Student: The target is a GNAT family N-acetyltransferase from Bacillaceae: MFLSKGRNMYIKQPEYNELDFVQWLWADIETMCGVGGPVCLDESEKEAWYNRMVNPTDGNNFYCLIYNNEDKPVGEVSFHRYDCLNSTAEFNIKIADKYRRNGYAKEAITHLLLYFFNEFGGEKMIDTIAANNLPGQTLLLKYGFKQKNQPDKKIILVEMTKKDFSNLYMK

The starting minibinder is: GAVPLNKEDNKKIKEGLIEVLKKRFPDFDPENKKLTEEQREVAKEFSYKLYLEIQKERKEVEIKLAQ

Modelled complex:
Amino acid sequence: MFLSKGRNMYIKQPEYNELDFVQWLWADIETMCGVGGPVCLDESEKEAWYNRMVNPTDGNNFYCLIYNNEDKPVGEVSFHRYDCLNSTAEFNIKIADKYRRNGYAKEAITHLLLYFFNEFGGEKMIDTIAANNLPGQTLLLKYGFKQKNQPDKKIILVEMTKKDFSNLYMK
Amino acid sequence: GAVPLNKEDNKKIKEGLIEVLKKRFPDFDPENKKLTEEQREVAKEFSYKLYLEIQKERKEVEIKLAQ
């Protein structure tokens, strides 16, 4: 099972019984309001979701929970739909509202991208962010993702290459 | 459980996928083209099969190193 430890948090792939936190996180109105509102992960869906996202997966999705140094889950960080021909994946991060502004997001992004770029073999991470999700946009742009042109005014497309990441965080 | 892929695993998948697509699709261009829907479906199926083979190989190596 994957685990990567930072200064104030660690990320790890969840065990099946840790999906109760995922269910709580996605149902939390304050956390989810910027991404379309709360979502129910129904009990009948948990096993299929776990198999697709965590174990065994299909190799194109990678999902972690974020834990603080008190071993409390505080969020999620993942990539999805890895395209091996273009070495590109789609990014996701959510910090539970009550744990925001503690620096967990920046550390979690760094540790997921360390794996993705330096161990997994990815070259580009992208994300599409709702135009009205200003906190999500600010987080990724401040981290160093670059906004790209796109025709749909309802979303913002951002990307970070392995070179961008290395220039900002590896030297 | 499943072992996270590394760079060598993904290189093997990419190279194998290019070979399969060249064989099955005469108009496949590995340089600068997006996959068609049909090519994408083949890519998913092949990638999954190779992923399972990589997982099997890694579990066999782990067993040998634990001995």
């Amino acid at each position: 099972m994957f685990l990567s430890k930072g200064r104030n948090m660690y990320i790890k792939q969840p065990e099946y019984n840790e999906l109760d936190f995922v269910q709580w996180l996605w149902a939390d109105i304050e956390t989810m309001c910027g991404v379309g509102g709360p979502v129910c992960l129904d009990e009948s869906e948990k096993e299929a979701w776990y198999n697709r996202m965590v174990n065994p997966t299909d190799g194109n999705n990678f999902y972690c929970l974020i834990y603080n140094n008190e071993d409390k889950p505080v969020g999620e960080v993942s990539f999805h739909r890895y395209d091996c021909l273009n070495s590109t994946a789609e990014f996701n991060i959510k910090i539970a509202d009550k744990y925001r502004r503690n620096g967990y997001a920046k550390e979690a992004i760094t540790h997921l991208l360390l794996y993705f770029f330096n161990e997994f073999g990815g070259e580009k991470m992208i994300d599409t962010i709702a135009a009205n999700n200003l906190p999500g946009q600010t987080l990724l742009l401040k981290y160093g993702f670059k906004q790209k042109n796109q025709p749909d005014k309802k979303i913002i497309l951002v990307e970070m290459t392995k070179k961008d990441f290395s220039n900002l965080y590896m030297k | 459980g499943a072992v996270p892929l590394n760079k060598e695993d993904n290189k093997k998948i990419k190279e194998g996928l290019i070979e399969v697509l060249k064989k099955r699709f005469p108009d496949f261009d590995p340089e600068n083209k997006k996959l068609t829907e049909e090519q994408r479906e083949v890519a998913k199926e092949f990638s999954y099969k190779l992923y399972l083979e990589i997982q099997k190989e890694r579990k066999e190596v782990e067993i040998k190193l634990a001995q």

Tutor: All the complexes here are predicted, and their effects on binding are computed rather than measured.

Student: What does L5F/N6D do to the binder?

Tutor: It is predicted to bind worse. Binder Leu5 rests against the target's Phe120 and hydrogen-bonds through its backbone to Tyr115, while binder Asn6 grazes target Glu119 and Phe120. The mutant has no reliable placement. A bulkier ring may fit poorly, or aspartate may repel Glu119.

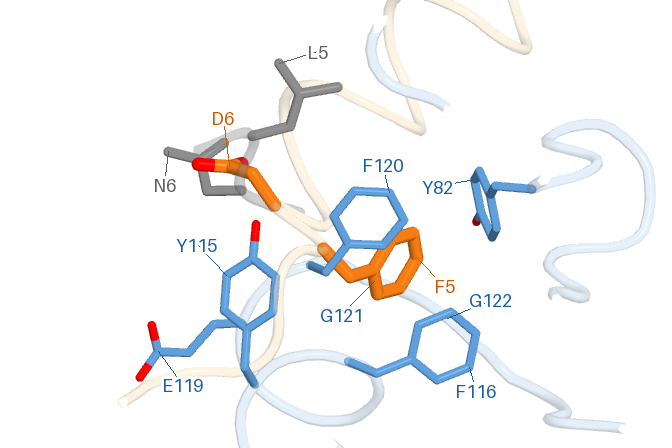
L5F/N6D is overlaid on the earlier pose near target Tyr115, Glu119 and Phe120, with old side chains gray, new ones orange and target residues blue. Dashes in these pictures mark polar contacts in a single prediction; only those that persist from model to model count as bonds in the text.

Student: And Y51L?

Tutor: The modelled interaction gets weaker. Tyr51, in the binder's second helix, lies along the target loop from Thr57 to Gly59 and hydrogen-bonds to Thr57 and the Pro56 backbone. Leucine has neither ring nor hydroxyl, which may be why no convincing pose remains.

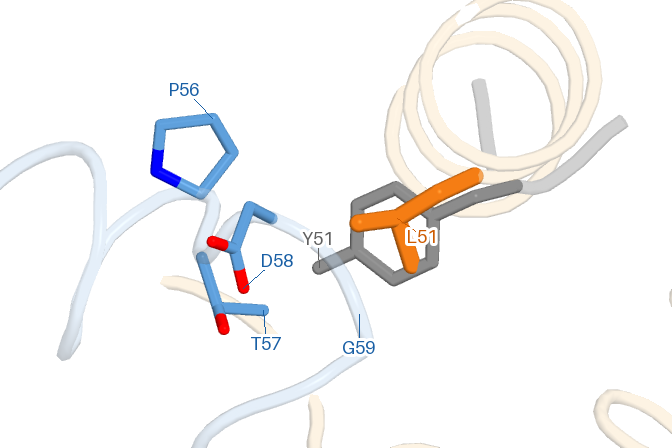
Y51L is shown beside target Pro56 through Gly59.

Student: How does K7R/L35V fare?

Tutor: It is less likely to bind, by the model. Lys7, in the binder's first helix, hydrogen-bonds to the backbones of target Asn118 and Glu119; binder Leu35 leans on target Leu85. Shorter valine might lose that hydrophobic contact, but the mutant's position is too uncertain to tell.

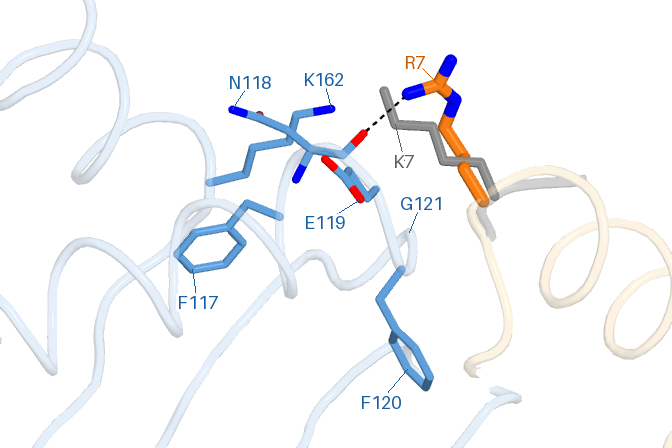
K7R is shown near target Asn118, Glu119 and Lys162.

Student: What about G1Q?

Tutor: The modelled interface improves. The binder's terminal glycine only brushes target Asn55, whereas glutamine hydrogen-bonds to it, plausibly because its amide can reach that polar partner. This mutant becomes the running best.

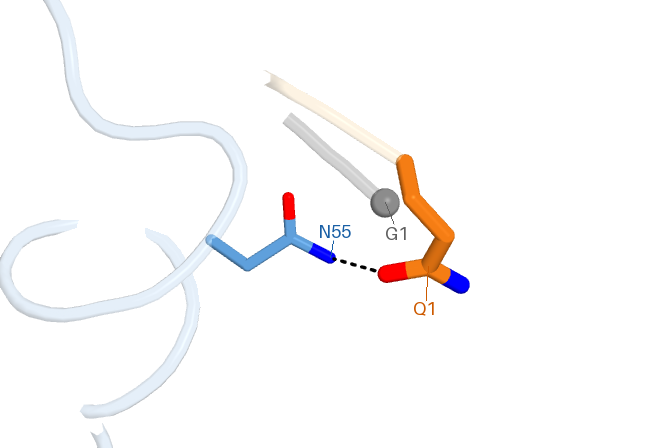
G1Q is shown with target Asn55.

Student: What happens with S47E?

Tutor: Predicted binding is far worse. Ser47, in the binder's second helix, has no consistent target contact, so lost contacts don't explain why the pose becomes unreliable. A negative charge may be unwelcome near the target loop carrying Asp58.

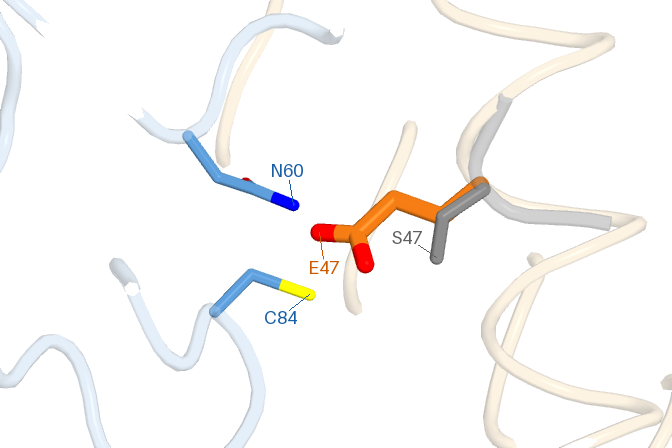
S47E is overlaid on the earlier pose near target Asn60 and Cys84.

Student: Suppose we combine Q1Y/L5M/N10M/Y48V?

Tutor: The modelled interface deteriorates sharply. This disturbs Gln1's bond to target Asn55, the contacts of Leu5 and Asn10 with target Phe120, and Tyr48's contact with target Asp58. Methionine also lacks the polar group Asn10 can offer the Phe120 backbone. With no dependable pose, no single replacement can be blamed.

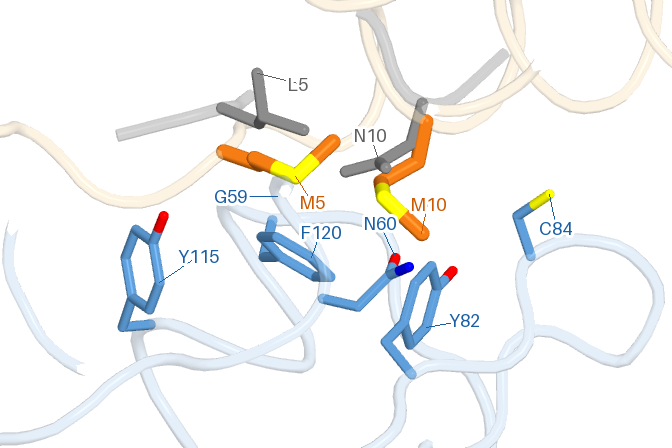
L5M and N10M are overlaid on the earlier pose near target Tyr82, Tyr115 and Phe120.

Student: And L5Q/Y48I?

Tutor: This mutant is predicted to bind worse, and the model cannot settle its position. Polar glutamine probably suits target Phe120 less well than leucine does, while isoleucine removes the broad ring beside target Asp58. Either could matter.

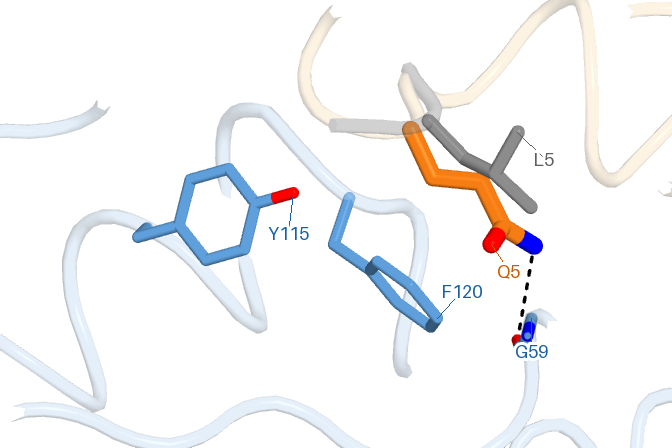
L5Q is shown near target Gly59, Tyr115 and Phe120.

Student: What comes of K14Y/I18V/L21I/Y51D?

Tutor: The modelled interaction gets much weaker, with no trustworthy pose. Binder Lys14 lies against target Cys84 and Leu85 and hydrogen-bonds to the latter's backbone; binder Ile18 and Leu21 skim Leu85. Besides reshaping that patch, the mutant swaps Tyr51's ring for an acid near target Asp58, a plausible source of repulsion.

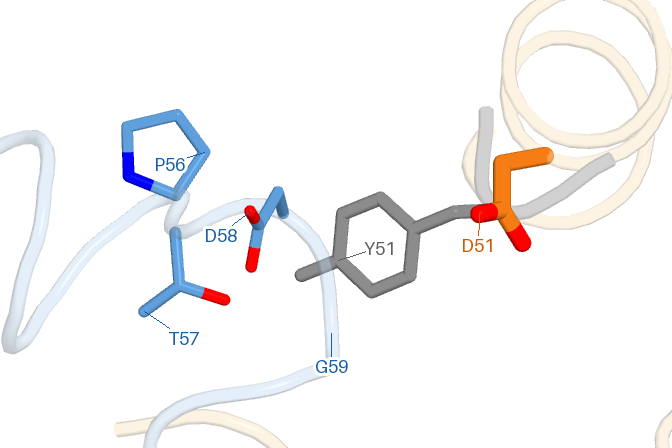
Y51D is overlaid on the earlier pose beside target Pro56 through Gly59.

Student: How about V3I/N10T?

Tutor: It is predicted to bind far better and becomes the running best. Neither residue at binder position 3 touches the target consistently. Thr10, like Asn10, sits against target Phe120 and hydrogen-bonds to its backbone. Threonine's hydroxyl and methyl may suit that double role, but the unchanged contacts don't explain the gain, and neither replacement is tested alone.

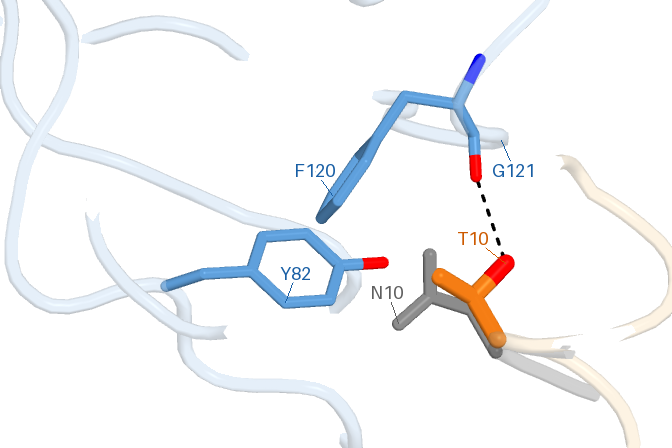
N10T is shown with target Tyr82, Phe120 and Gly121.

Student: What does N6E do?

Tutor: It makes binding much less likely, by the model. Binder Asn6 has only glancing contact with target Glu119 and Phe120, yet glutamate leaves the complex poorly defined. Repulsion from Glu119 is a reasonable inference, consistent with the earlier mutant containing N6D.

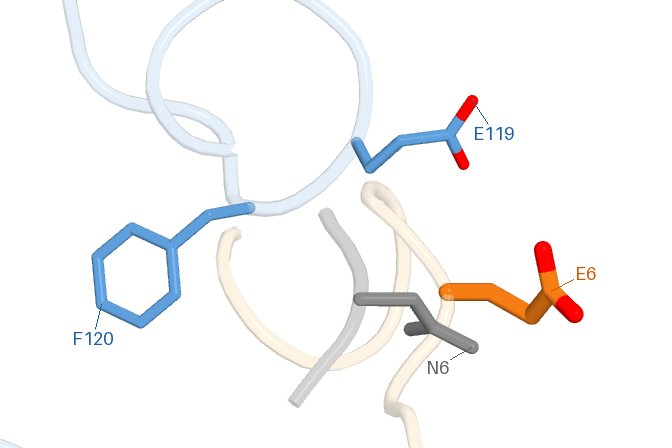
N6E is overlaid on the earlier pose near target Glu119 and Phe120.

Student: And Q1M/N6V/L17K/Y51Q?

Tutor: The modelled interface deteriorates greatly, and no credible pose emerges. Binder Gln1 and Asn6 touch the target only lightly in the running best. The likelier costs are putting a charge where binder Leu17 meets hydrophobic target Leu85, and losing Tyr51's ring, though this mutant cannot separate them.

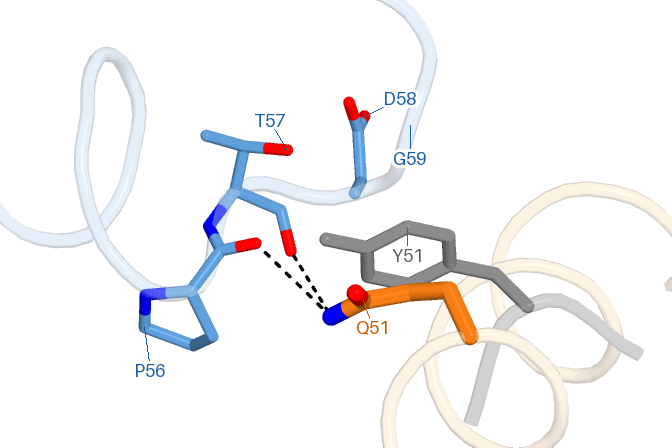
Y51Q is shown beside target Pro56 through Gly59.

Student: What about R40K/S47E?

Tutor: The modelled interaction is far weaker. Binder position 40 makes no lasting contact either way. Ser47 just reaches target Cys84, while Glu47 also grazes Asn60 and Tyr82. The binder shifts, and its Tyr51 loses the hydrogen bond to target Thr57. Given the earlier S47E result, glutamate is the likelier cause.

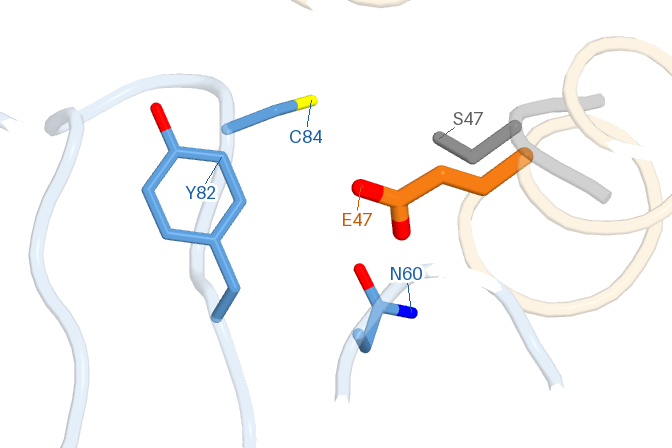
S47E is shown with target Asn60, Tyr82 and Cys84.

Student: How does A2V/Y51F turn out?

Tutor: It is predicted to bind much worse. Binder Val2 touches target Asn55 and Pro56 but loses Ala2's backbone hydrogen bond to Asn55. Binder Phe51 still lies along the target loop but, lacking a hydroxyl, no longer bonds to Pro56 or Thr57. Binder Pro4 gains contact with target Phe2, which apparently cannot make up for those losses.

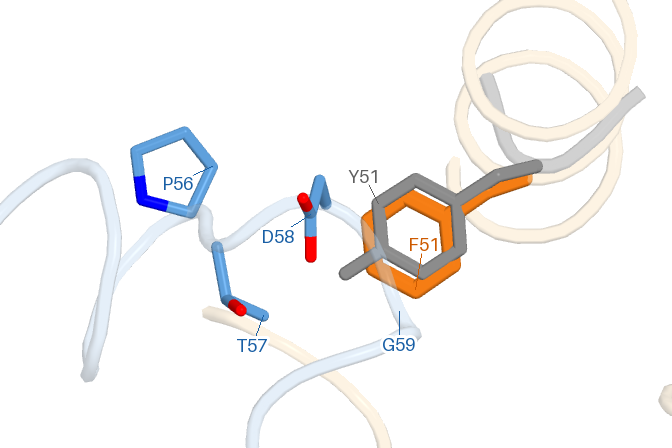
Y51F is shown beside target Pro56 through Gly59.

Student: And P4D/L5R?

Tutor: Binding becomes far less likely, by the model, and the placement is uncertain. Binder Pro4 and Leu5 normally nestle against target Tyr115 and Phe120, respectively. Charged side chains probably suit this aromatic patch poorly, and losing proline may loosen the binder's loop.

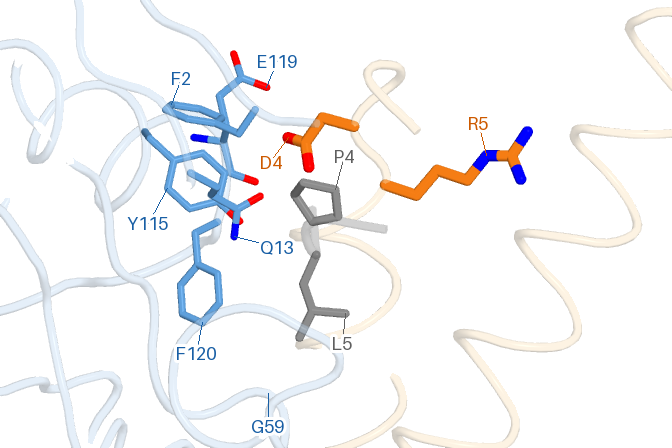
P4D/L5R is overlaid on the earlier pose near target Tyr115, Glu119 and Phe120.

Student: What is the effect of R40K/F46I?

Tutor: The modelled interaction gets stronger, making this the running best. Both positions are in the binder's second helix, and neither holds a target contact before or after, so the contacts offer no explanation.

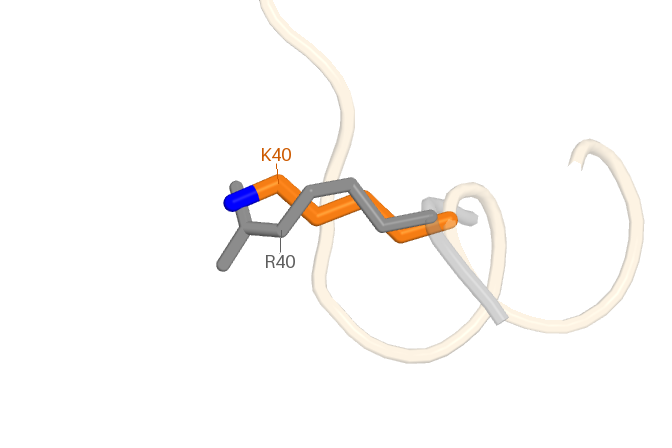
R40K is shown with no target residue close enough to draw.

Student: What about K7R/T36N/S47Q/I63K?

Tutor: The modelled interface improves, and these replacements join the running best. Binder Gln47 hydrogen-bonds to target Asn60 and the Asp58 backbone, where serine only brushed Cys84. Its neutral amide can donate hydrogen bonds, unlike glutamate's carboxylate. Binder Arg7 keeps the backbone bond to target Glu119 and adds one to Asn118 that lysine lacked in the preceding design, despite target Lys162's like charge nearby. Binder positions 36 and 63 have no regular target contact. The credit cannot be divided.

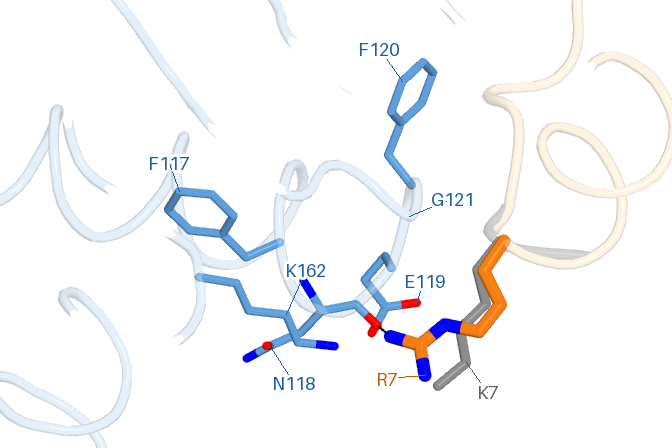
K7R is shown with target Asn118, Glu119 and Lys162.

Student: And Q1G/R7K/Q47N/L50E?

Tutor: That mutant is predicted to bind far worse. Binder Asn47, probably too short, loses both of glutamine's bonding partners and merely grazes target Cys84. Binder Lys7 loses the bond to target Asn118, and binder Lys14 loses its bond to the target's Leu85 backbone. Binder Tyr51 gains some contact with target Thr57, while positions 1 and 50 show no change in contacts.

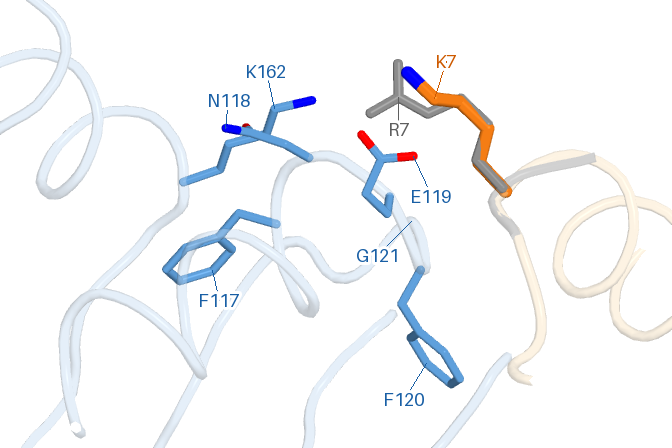
R7K is shown with target Asn118, Glu119 and Lys162.

Student: Which design is best overall?

Tutor: The one carrying G1Q/V3I/K7R/N10T/T36N/R40K/F46I/S47Q/I63K. It is predicted to bind far better than the start, with a confidently modelled interface.

Its sequence is: QAIPLNREDTKKIKEGLIEVLKKRFPDFDPENKKLNEEQKEVAKEIQYKLYLEIQKERKEVEKKLAQ

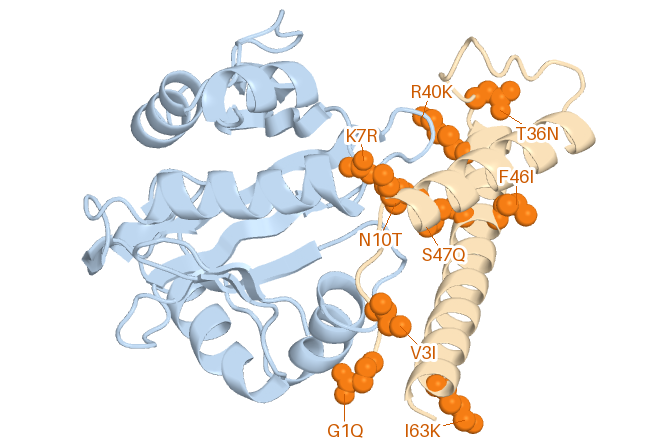
The whole final complex is shown with the target pale blue, the binder pale orange and side chains that differ from the start as orange spheres.

Student: So what does this target want from a binder?

Tutor: The predictions favor engaging three patches. At target Tyr115 through Phe120, they favor nonpolar Pro4 and Leu5, a small hydrogen-bonding residue such as Thr10, and a long donor such as Arg7. Around target Cys84 to Asn86, the binder supplies hydrophobic Ile13, Leu17, Ile18 and Leu35, with Lys14 and Lys33 bonding to the Leu85 backbone. Along target Asn55 to Asn60, the predictions favor small Ala2, a long neutral amide at 47, aromatic Tyr48, and Tyr51 with both ring and hydroxyl.

They disfavor glutamate at binder positions 6 and 47 and leucine at 51, each tested alone. Evidence from combined replacements also argues, less firmly, against charges on the hydrophobic contacts, shortening Gln47, or any other substitute tried for Leu5 or Tyr51.